Researcher: The target is a bacterial DUF982 domain-containing protein: MDRLQFEVPVRIAPAPGLPVEEIYSVEQALDFLQNWPARRQGKIHEAAFNACFGATVDVVKTEDACRAFMTFCRVSGLLAKDMMVPGKRGGEARGLRI

The starting nanobody is: EVQLVESGGGLVQAGGSLRLFCAASGFTSDFLYSAWLRQAPGKRREWVALIASSGFISYADSVKDRFTISRDNAKNTVSLQMNSLKPEDTAIYFCARRTSLGRILWGQGTQVTVSS

Backbone model:
Amino acid sequence: MDRLQFEVPVRIAPAPGLPVEEIYSVEQALDFLQNWPARRQGKIHEAAFNACFGATVDVVKTEDACRAFMTFCRVSGLLAKDMMVPGKRGGEARGLRI
Amino acid sequence: EVQLVESGGGLVQAGGSLRLFCAASGFTSDFLYSAWLRQAPGKRREWVALIASSGFISYADSVKDRFTISRDNAKNTVSLQMNSLKPEDTAIYFCARRTSLGRILWGQGTQVTVSS
């Protein structure tokens, strides 16, 4: 469903030695968030889950859900290194000129 | 064909309680999450409570500590216990449930009216 697809996938490194995962959609983000360990489910996890859930029921915009999920990934130390370094400034990796 | 049917709505005085039920009719596998949303007259629909298959539960701030969502997997139902009801809780309440295949199913809604 194109409505729930992220414009740019969120790339995560869930553990050392595991391959990078790409999260392409709200639905994939929810699957990841649902399986997140209960002991690590704090306010940022709740905010990301609620935003992504809200997108599936059309009360939150998909781009807002993506932002909440990326914040969760950043705070949780999950972002792949290429997400944390030169390509992270919005639009520059996509050819946006200033 | 799977349908969601809400029940348990009605008229109640402020401070009272109601319990809403959402049953799935027809055959289905598991639900990934289930939720209650509501829409008051002239207002946008808002989410109220959700429960994921993992057991994760979240509530809107306006209903926290007054409402309790629960799930009965044997009966394939989700329910919403609503205590300490206030006139601002008056709305049509909708059940929404996401199947393992990724579809969102919606009920037709049940009216809850809280009189002062």

Modeller: Every structure and binding outcome here is a computational prediction, not a measurement.

Researcher: Numbering sequentially along each chain, p.Ala35Leu replaces a binder alanine resting against target Phe53. Is predicted binding stronger or weaker?

Modeller: Weaker. The variant has no reliable placement, perhaps because leucine needs too much room.

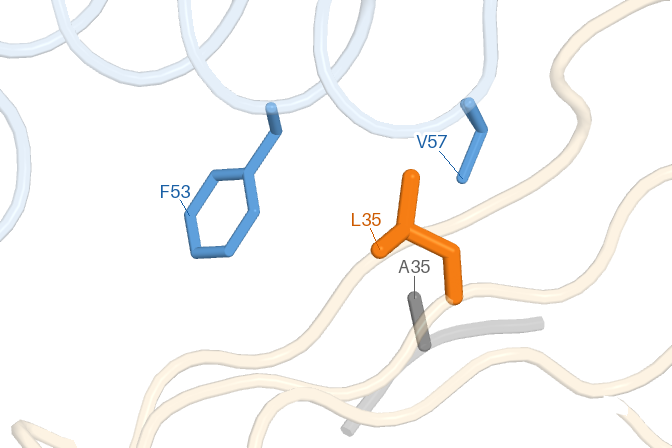
Binder p.Ala35Leu, with the old side chain gray, the new one orange, and target Phe53 and Val57 blue. Dashes in these pictures mark polar contacts in a single prediction; the text counts only contacts that most of the models share.

Researcher: Binder Ser54 grazes target Gln34, and binder Ser58 hydrogen-bonds to target Glu46 and Asn50. Which way does predicted affinity move with p.Ser54His/p.Ser58Lys?

Modeller: Sharply downward, with no convincing binding mode. Losing Ser58's bonds may matter, but either mutation could be responsible.

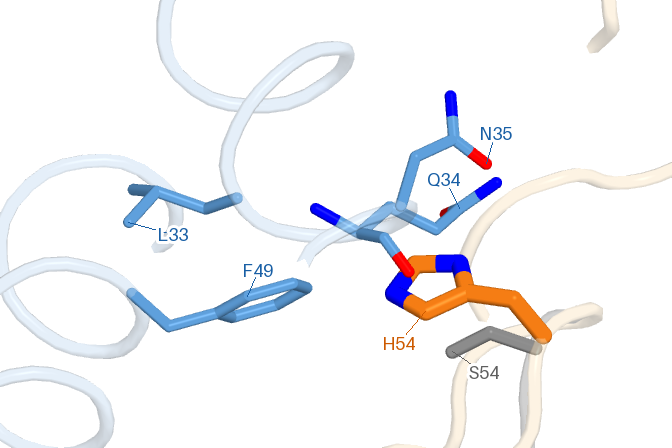
Binder p.Ser54His overlaid on the earlier pose, with target Gln34 and Phe49.

Researcher: Binder Phe56 lies against target His45, Glu46 and Phe49. True or false: p.Phe56Val boosts predicted affinity.

Modeller: False; it falls, and the docking becomes uncertain. Valine probably cannot cover the surface that the flat ring does.

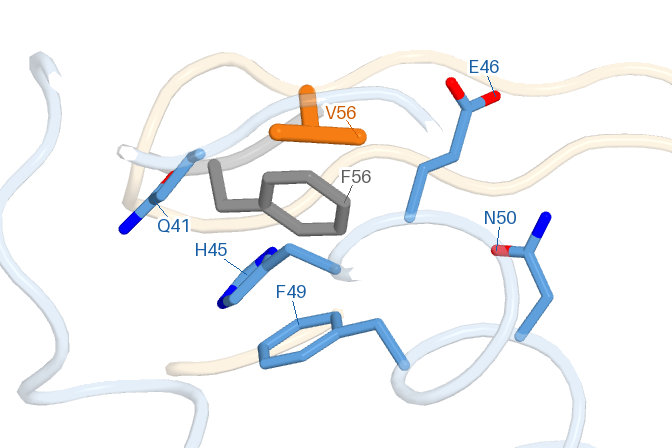
Binder p.Phe56Val with target His45, Glu46 and Phe49.

Researcher: Binder Leu50 touches target Phe49 and Phe53. Would you expect p.Leu50Ile to help engagement?

Modeller: No, predicted engagement is about equal, so leucine stays. Isoleucine keeps only the contact with target Phe53, which may suffice for a similarly hydrophobic residue.

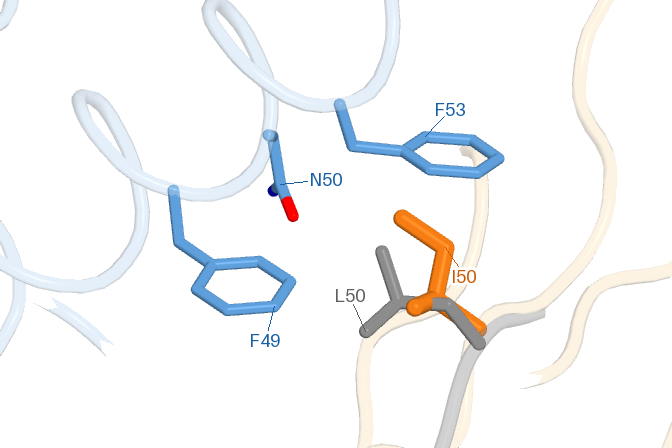
Binder p.Leu50Ile with target Phe49 and Phe53.

Researcher: Binder Tyr33 meets target Leu30 and Phe53 and hydrogen-bonds to target Thr56. With p.Tyr33Asn/p.Phe56Arg, which also removes the ring beside target Phe49, is modelled binding stronger or weaker?

Modeller: Weaker, with no dependable pose. The loss of binder Phe56, already costly alone, could account for it.

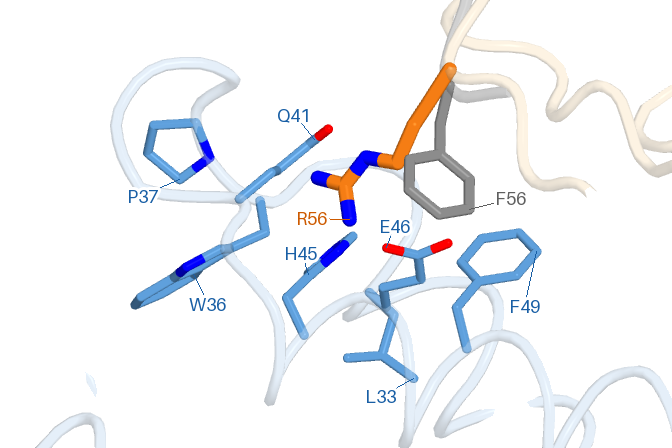
Binder p.Phe56Arg overlaid on the earlier pose, with target His45, Glu46 and Phe49.

Researcher: Binder Leu32 brushes target Asp31 and Gln34, and binder Ser53 hydrogen-bonds to that glutamine. Where does computed affinity go with p.Leu32Glu/p.Ser53Tyr?

Modeller: Upward, making this the best design so far. The contacts don't explain why: the glutamate sits near like-charged target Asp31, the tyrosine only skims target Gln34, and packing against target Glu27 and Leu30 is lost.

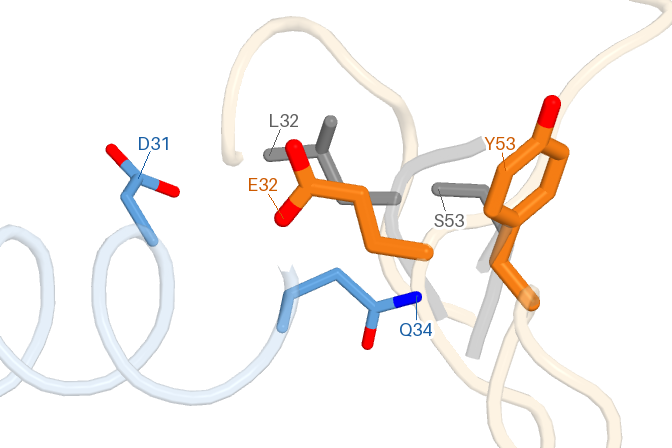
Binder p.Leu32Glu/p.Ser53Tyr with target Asp31 and Gln34.

Researcher: True or false: adding p.Ala35Trp, at the alanine facing target Phe53, raises predicted affinity.

Modeller: False; it drops steeply, and no credible complex emerges. As with leucine, crowding is the likely cause.

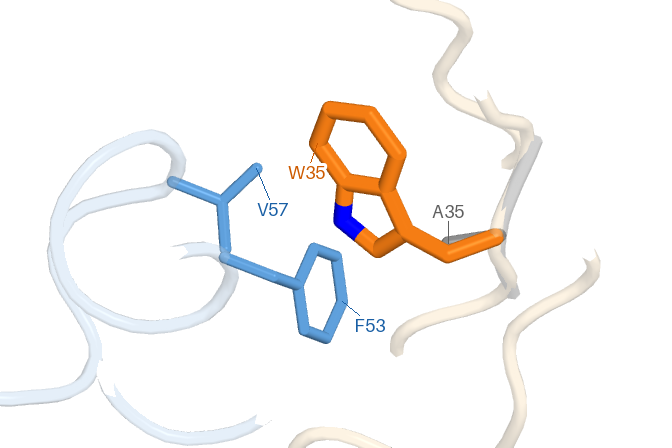
Binder p.Ala35Trp overlaid on the earlier pose, with target Phe53 and Val57.

Researcher: Binder Phe56 now rests on target Glu46 and Phe49. Should p.Phe56Tyr help engagement?

Modeller: No, it is predicted to hinder it greatly, leaving the placement unresolved. Tyrosine adds only a hydroxyl, so the site may lack room for it or penalize burying a polar group.

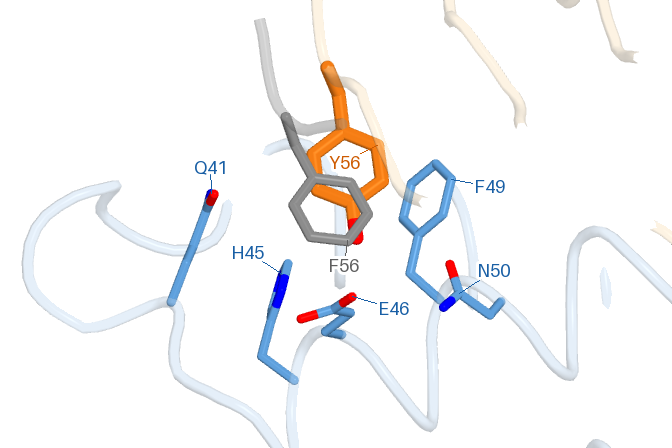
Binder p.Phe56Tyr with target Glu46 and Phe49.

Researcher: Binder Tyr33 still touches target Phe53 and bonds to target Thr56. Is predicted binding stronger or weaker with p.Tyr33Gln?

Modeller: Stronger, and the mutation is carried forward. Glutamine hydrogen-bonds to target Gln34 and lies against target Phe49 and Phe53, apparently suiting this polar edge of an aromatic patch. Binder Phe56 regains target His45, while binder Trp47 loses target Phe53.

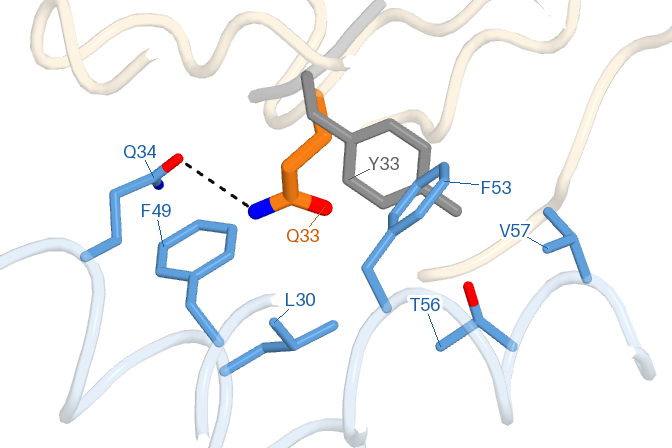
Binder p.Tyr33Gln with target Gln34, Phe49 and Phe53.

Researcher: Binder Tyr53 skims target Gln34, and binder Ile104 leans on target Val57. Which way does modelled affinity move with p.Tyr53Ser/p.Ile104Val?

Modeller: Upward, so both join the best design so far. The restored serine bonds to target Gln34, valine lightly touches target Thr56 and Val57, and binder Gln33 and Arg98 reach target Leu30. Binder Glu32 also escapes its like-charge contact. These shifts may help, but neither mutation can take sole credit.

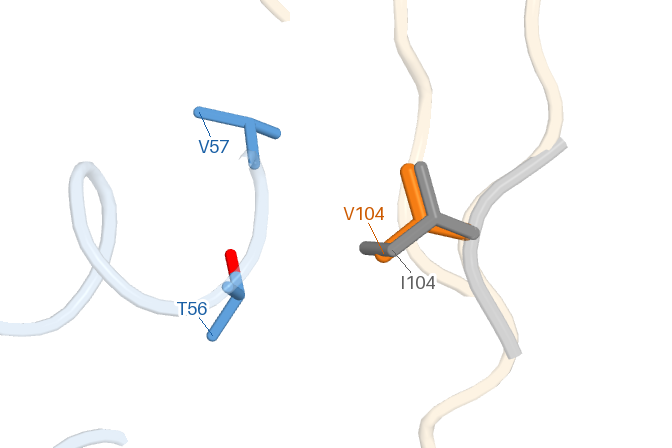
Binder p.Ile104Val with target Thr56 and Val57.

Researcher: Binder Ile57 has no steady target contact, while binder Arg98 touches target Leu30 and Thr56 and salt-bridges to target Asp31. True or false: p.Ile57Thr/p.Arg98Ile improves predicted affinity.

Modeller: False; it falls a long way. Threonine makes no lasting contact either, and the new isoleucine meets target Phe53 and Thr56. The missing salt bridge is the likeliest cause, though it isn't isolated.

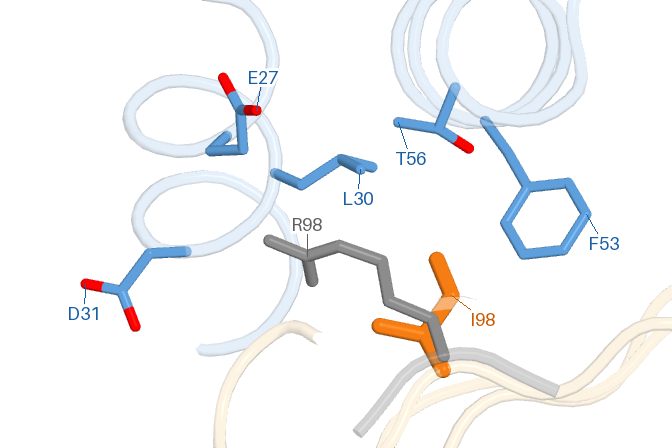
Binder p.Arg98Ile with target Leu30, Asp31, Phe53 and Thr56.

Researcher: Binder Glu32 and Gln33 both hydrogen-bond to target Gln34. Would you expect p.Glu32Leu/p.Gln33Glu to help?

Modeller: No, modelled engagement suffers. Binder Glu33 still lies against target Phe49 and Phe53, but both bonds vanish, which probably matters. Leucine's side chain cannot hydrogen-bond, and glutamate lacks glutamine's donor group.

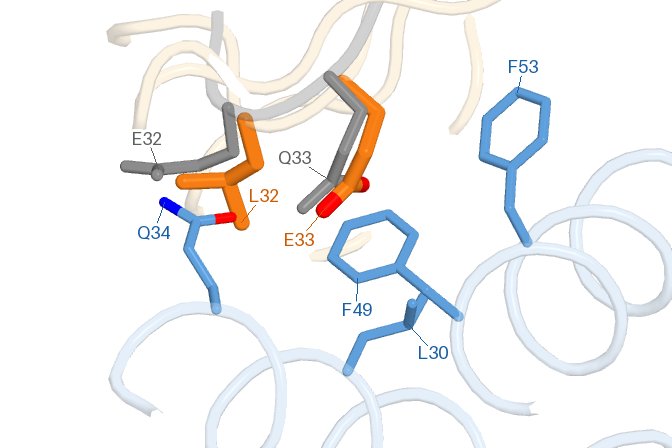
Binder p.Glu32Leu/p.Gln33Glu with target Gln34, Phe49 and Phe53.

Researcher: Binder Gln33 contacts target Leu30, Gln34, Phe49 and Phe53, and binder Gly102 just reaches target Glu27. Is computed binding stronger or weaker with p.Gln33Ala/p.Gly102Arg?

Modeller: Much weaker. Arginine meets target Glu27 and salt-bridges to target Asp31, but alanine keeps only the phenylalanine contacts. Binder positions 32 and 33 again lose their bonds to target Gln34, which may outweigh the new bridge.

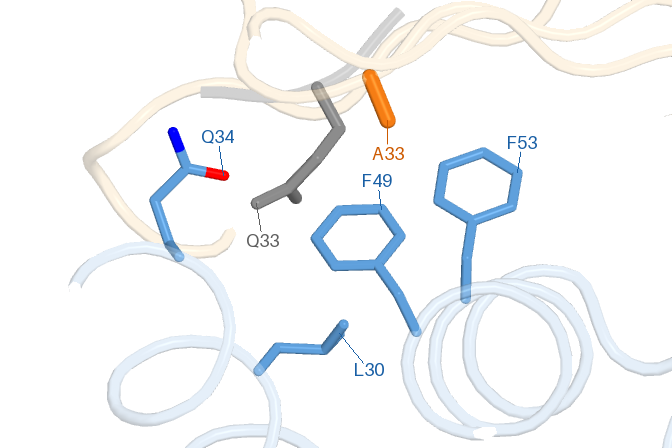
Binder p.Gln33Ala with target Leu30, Gln34, Phe49 and Phe53.

Researcher: Binder Ala35 sits on target Phe53, and binder Ala52 grazes target Gln34 and Phe49. Where does predicted affinity go with p.Ala35Leu/p.Ala52Arg?

Modeller: Far downward. Leucine touches target Phe53 and arginine target Phe49, but the binder shifts, trading its Glu32 and Gln33 hydrogen bonds for others. The added bulk probably displaces it.

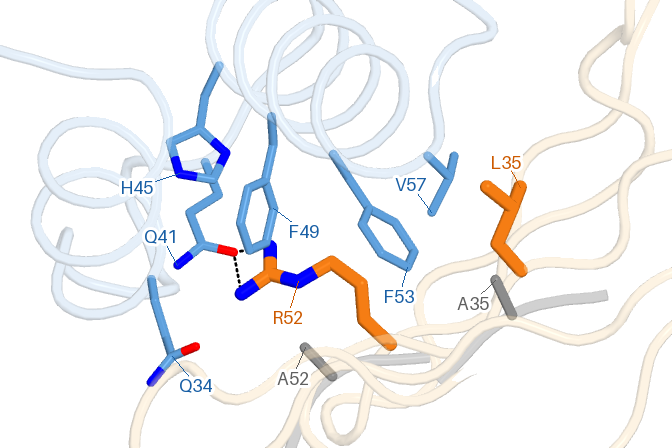
Binder p.Ala35Leu/p.Ala52Arg with target Gln34, Phe49 and Phe53.

Researcher: With p.Gln33Val/p.Ser58His, the binder replaces side chains bonded to target Gln34, Glu46 and Asn50. True or false: expected affinity rises.

Modeller: False; it plunges, with no trustworthy pose. Disturbing two hydrogen-bonding sites together is a plausible reason.

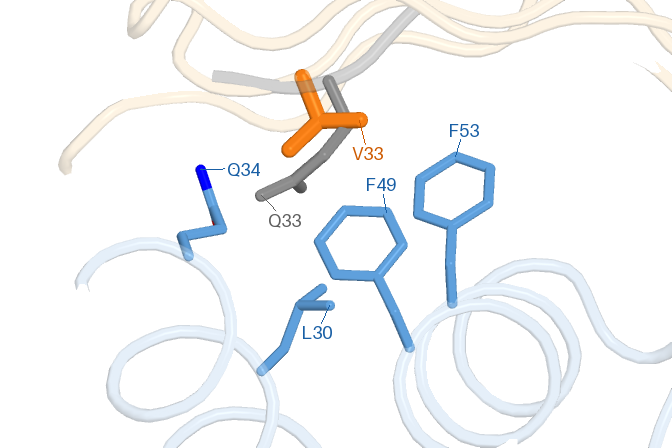
Binder p.Gln33Val with target Gln34, Phe49 and Phe53.

Researcher: Binder Leu50 spans target Phe49 and Phe53, and binder Ser54 now rests on target Gln34. Should p.Leu50His/p.Ser54Gln help engagement?

Modeller: No, predicted engagement is far poorer. Histidine bonds to target Asn50 and keeps target Phe53, but loses target Phe49. Glutamine makes only glancing contacts, and binder Ser53 loses its hydrogen bond. A polar ring may suit this hydrophobic patch badly, though either mutation could contribute.

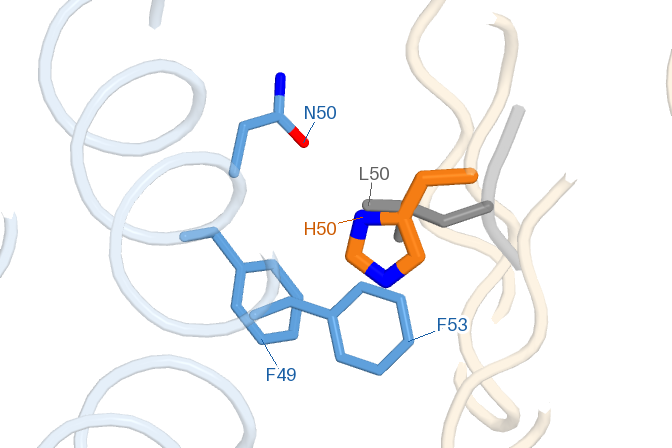
Binder p.Leu50His with target Phe49, Asn50 and Phe53.

Researcher: Take p.Ala35Ser/p.Ser58Val, changing the alanine on target Phe53 and the serine bonded to target Glu46 and Asn50. Is modelled binding stronger or weaker?

Modeller: Much weaker. The binder docks differently, with the new serine on target Phe53 and valine against target Gln34 and Phe49. Valine has no hydroxyl, so an anchor may have been lost.

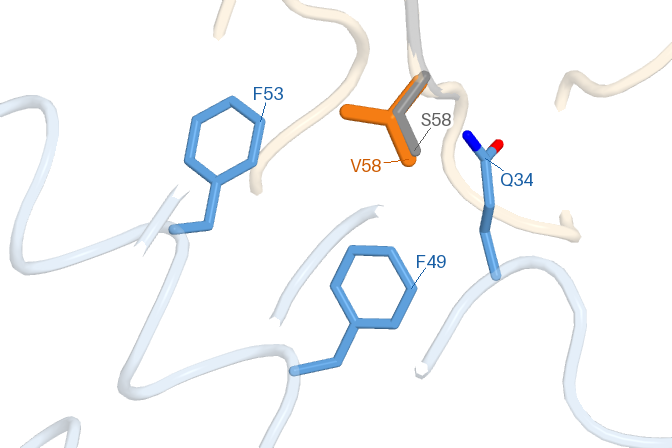
Binder p.Ser58Val with target Gln34, Phe49 and Phe53, the old binder overlaid on the new pose.

Researcher: Which way does predicted affinity move with p.Ser58Ile/p.Val104Asp, replacing that same bonding serine and the valine brushing target Thr56 and Val57?

Modeller: Steeply downward, with no well-defined complex. Losing the hydroxyl and putting a charge beside hydrophobic target Val57 could both hurt.

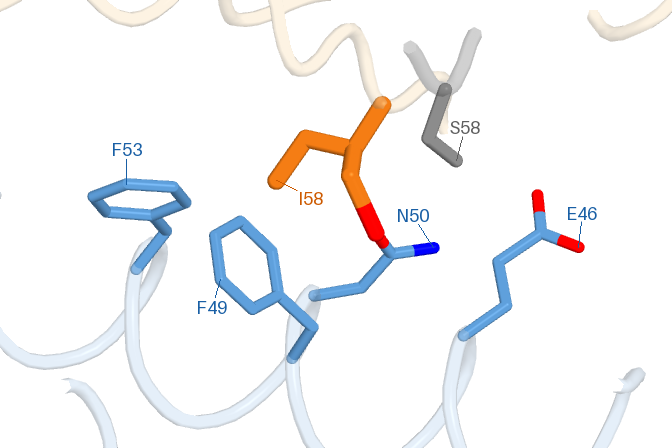
Binder p.Ser58Ile with target Glu46 and Asn50.

Researcher: True or false: p.Ser54Gly/p.Val104Thr, changing the serine against target Gln34 and that same valine, boosts computed affinity.

Modeller: False; it declines. Glycine scarcely reaches target Gln34, threonine keeps valine's light contacts, and binder Gln33 loses target Leu30. Looser packing may be the reason.

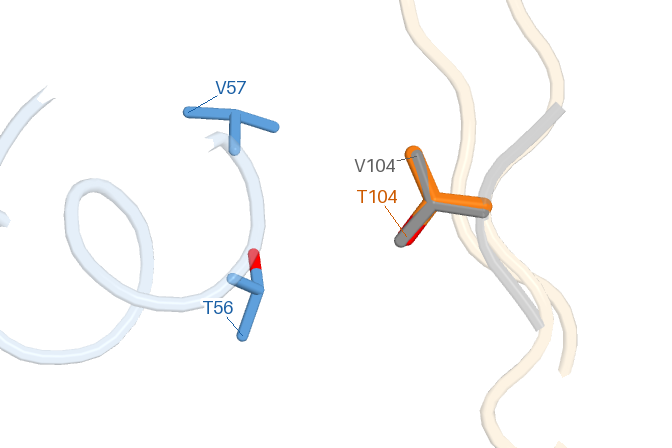
Binder p.Val104Thr with target Thr56 and Val57.

Researcher: Which design is best overall?

Modeller: The one carrying p.Leu32Glu/p.Tyr33Gln/p.Ile104Val, with binder Ser53 restored. It is predicted to bind far better than the starting nanobody, through a confidently modelled interface. Its sequence is: EVQLVESGGGLVQAGGSLRLFCAASGFTSDFEQSAWLRQAPGKRREWVALIASSGFISYADSVKDRFTISRDNAKNTVSLQMNSLKPEDTAIYFCARRTSLGRVLWGQGTQVTVSS

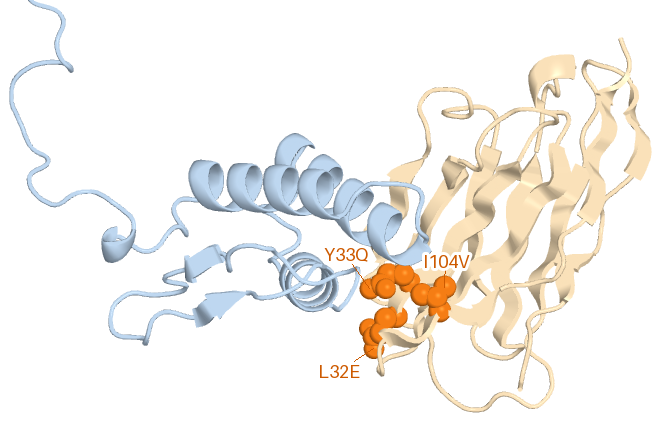
The whole complex, target pale blue and binder pale orange, with the side chains of p.Leu32Glu/p.Tyr33Gln/p.Ile104Val as orange spheres.

Researcher: What does this target want from a binder?

Modeller: The predictions favor close hydrophobic packing over target Phe49 and Phe53, supplied by the binder's phenylalanine at 56, a small alanine at 35, and leucine or isoleucine at 50. Binder framework residues Leu37 and Trp106 cover target Val57.

Around that patch, they favor polar partners. The binder's Glu32, Gln33 and Ser53 hydrogen-bond to target Gln34, its Ser58 bonds to target Glu46 and Asn50, and its Arg98 pairs with target Asp31. Among these, only glutamine at 33 is supported by a single mutation; the rest are inferred from contacts and paired changes.

They argue against bulk at binder position 35, against shrinking Phe56 or adding a hydroxyl to it, and, less certainly, against giving up those polar partners, even for new contacts elsewhere.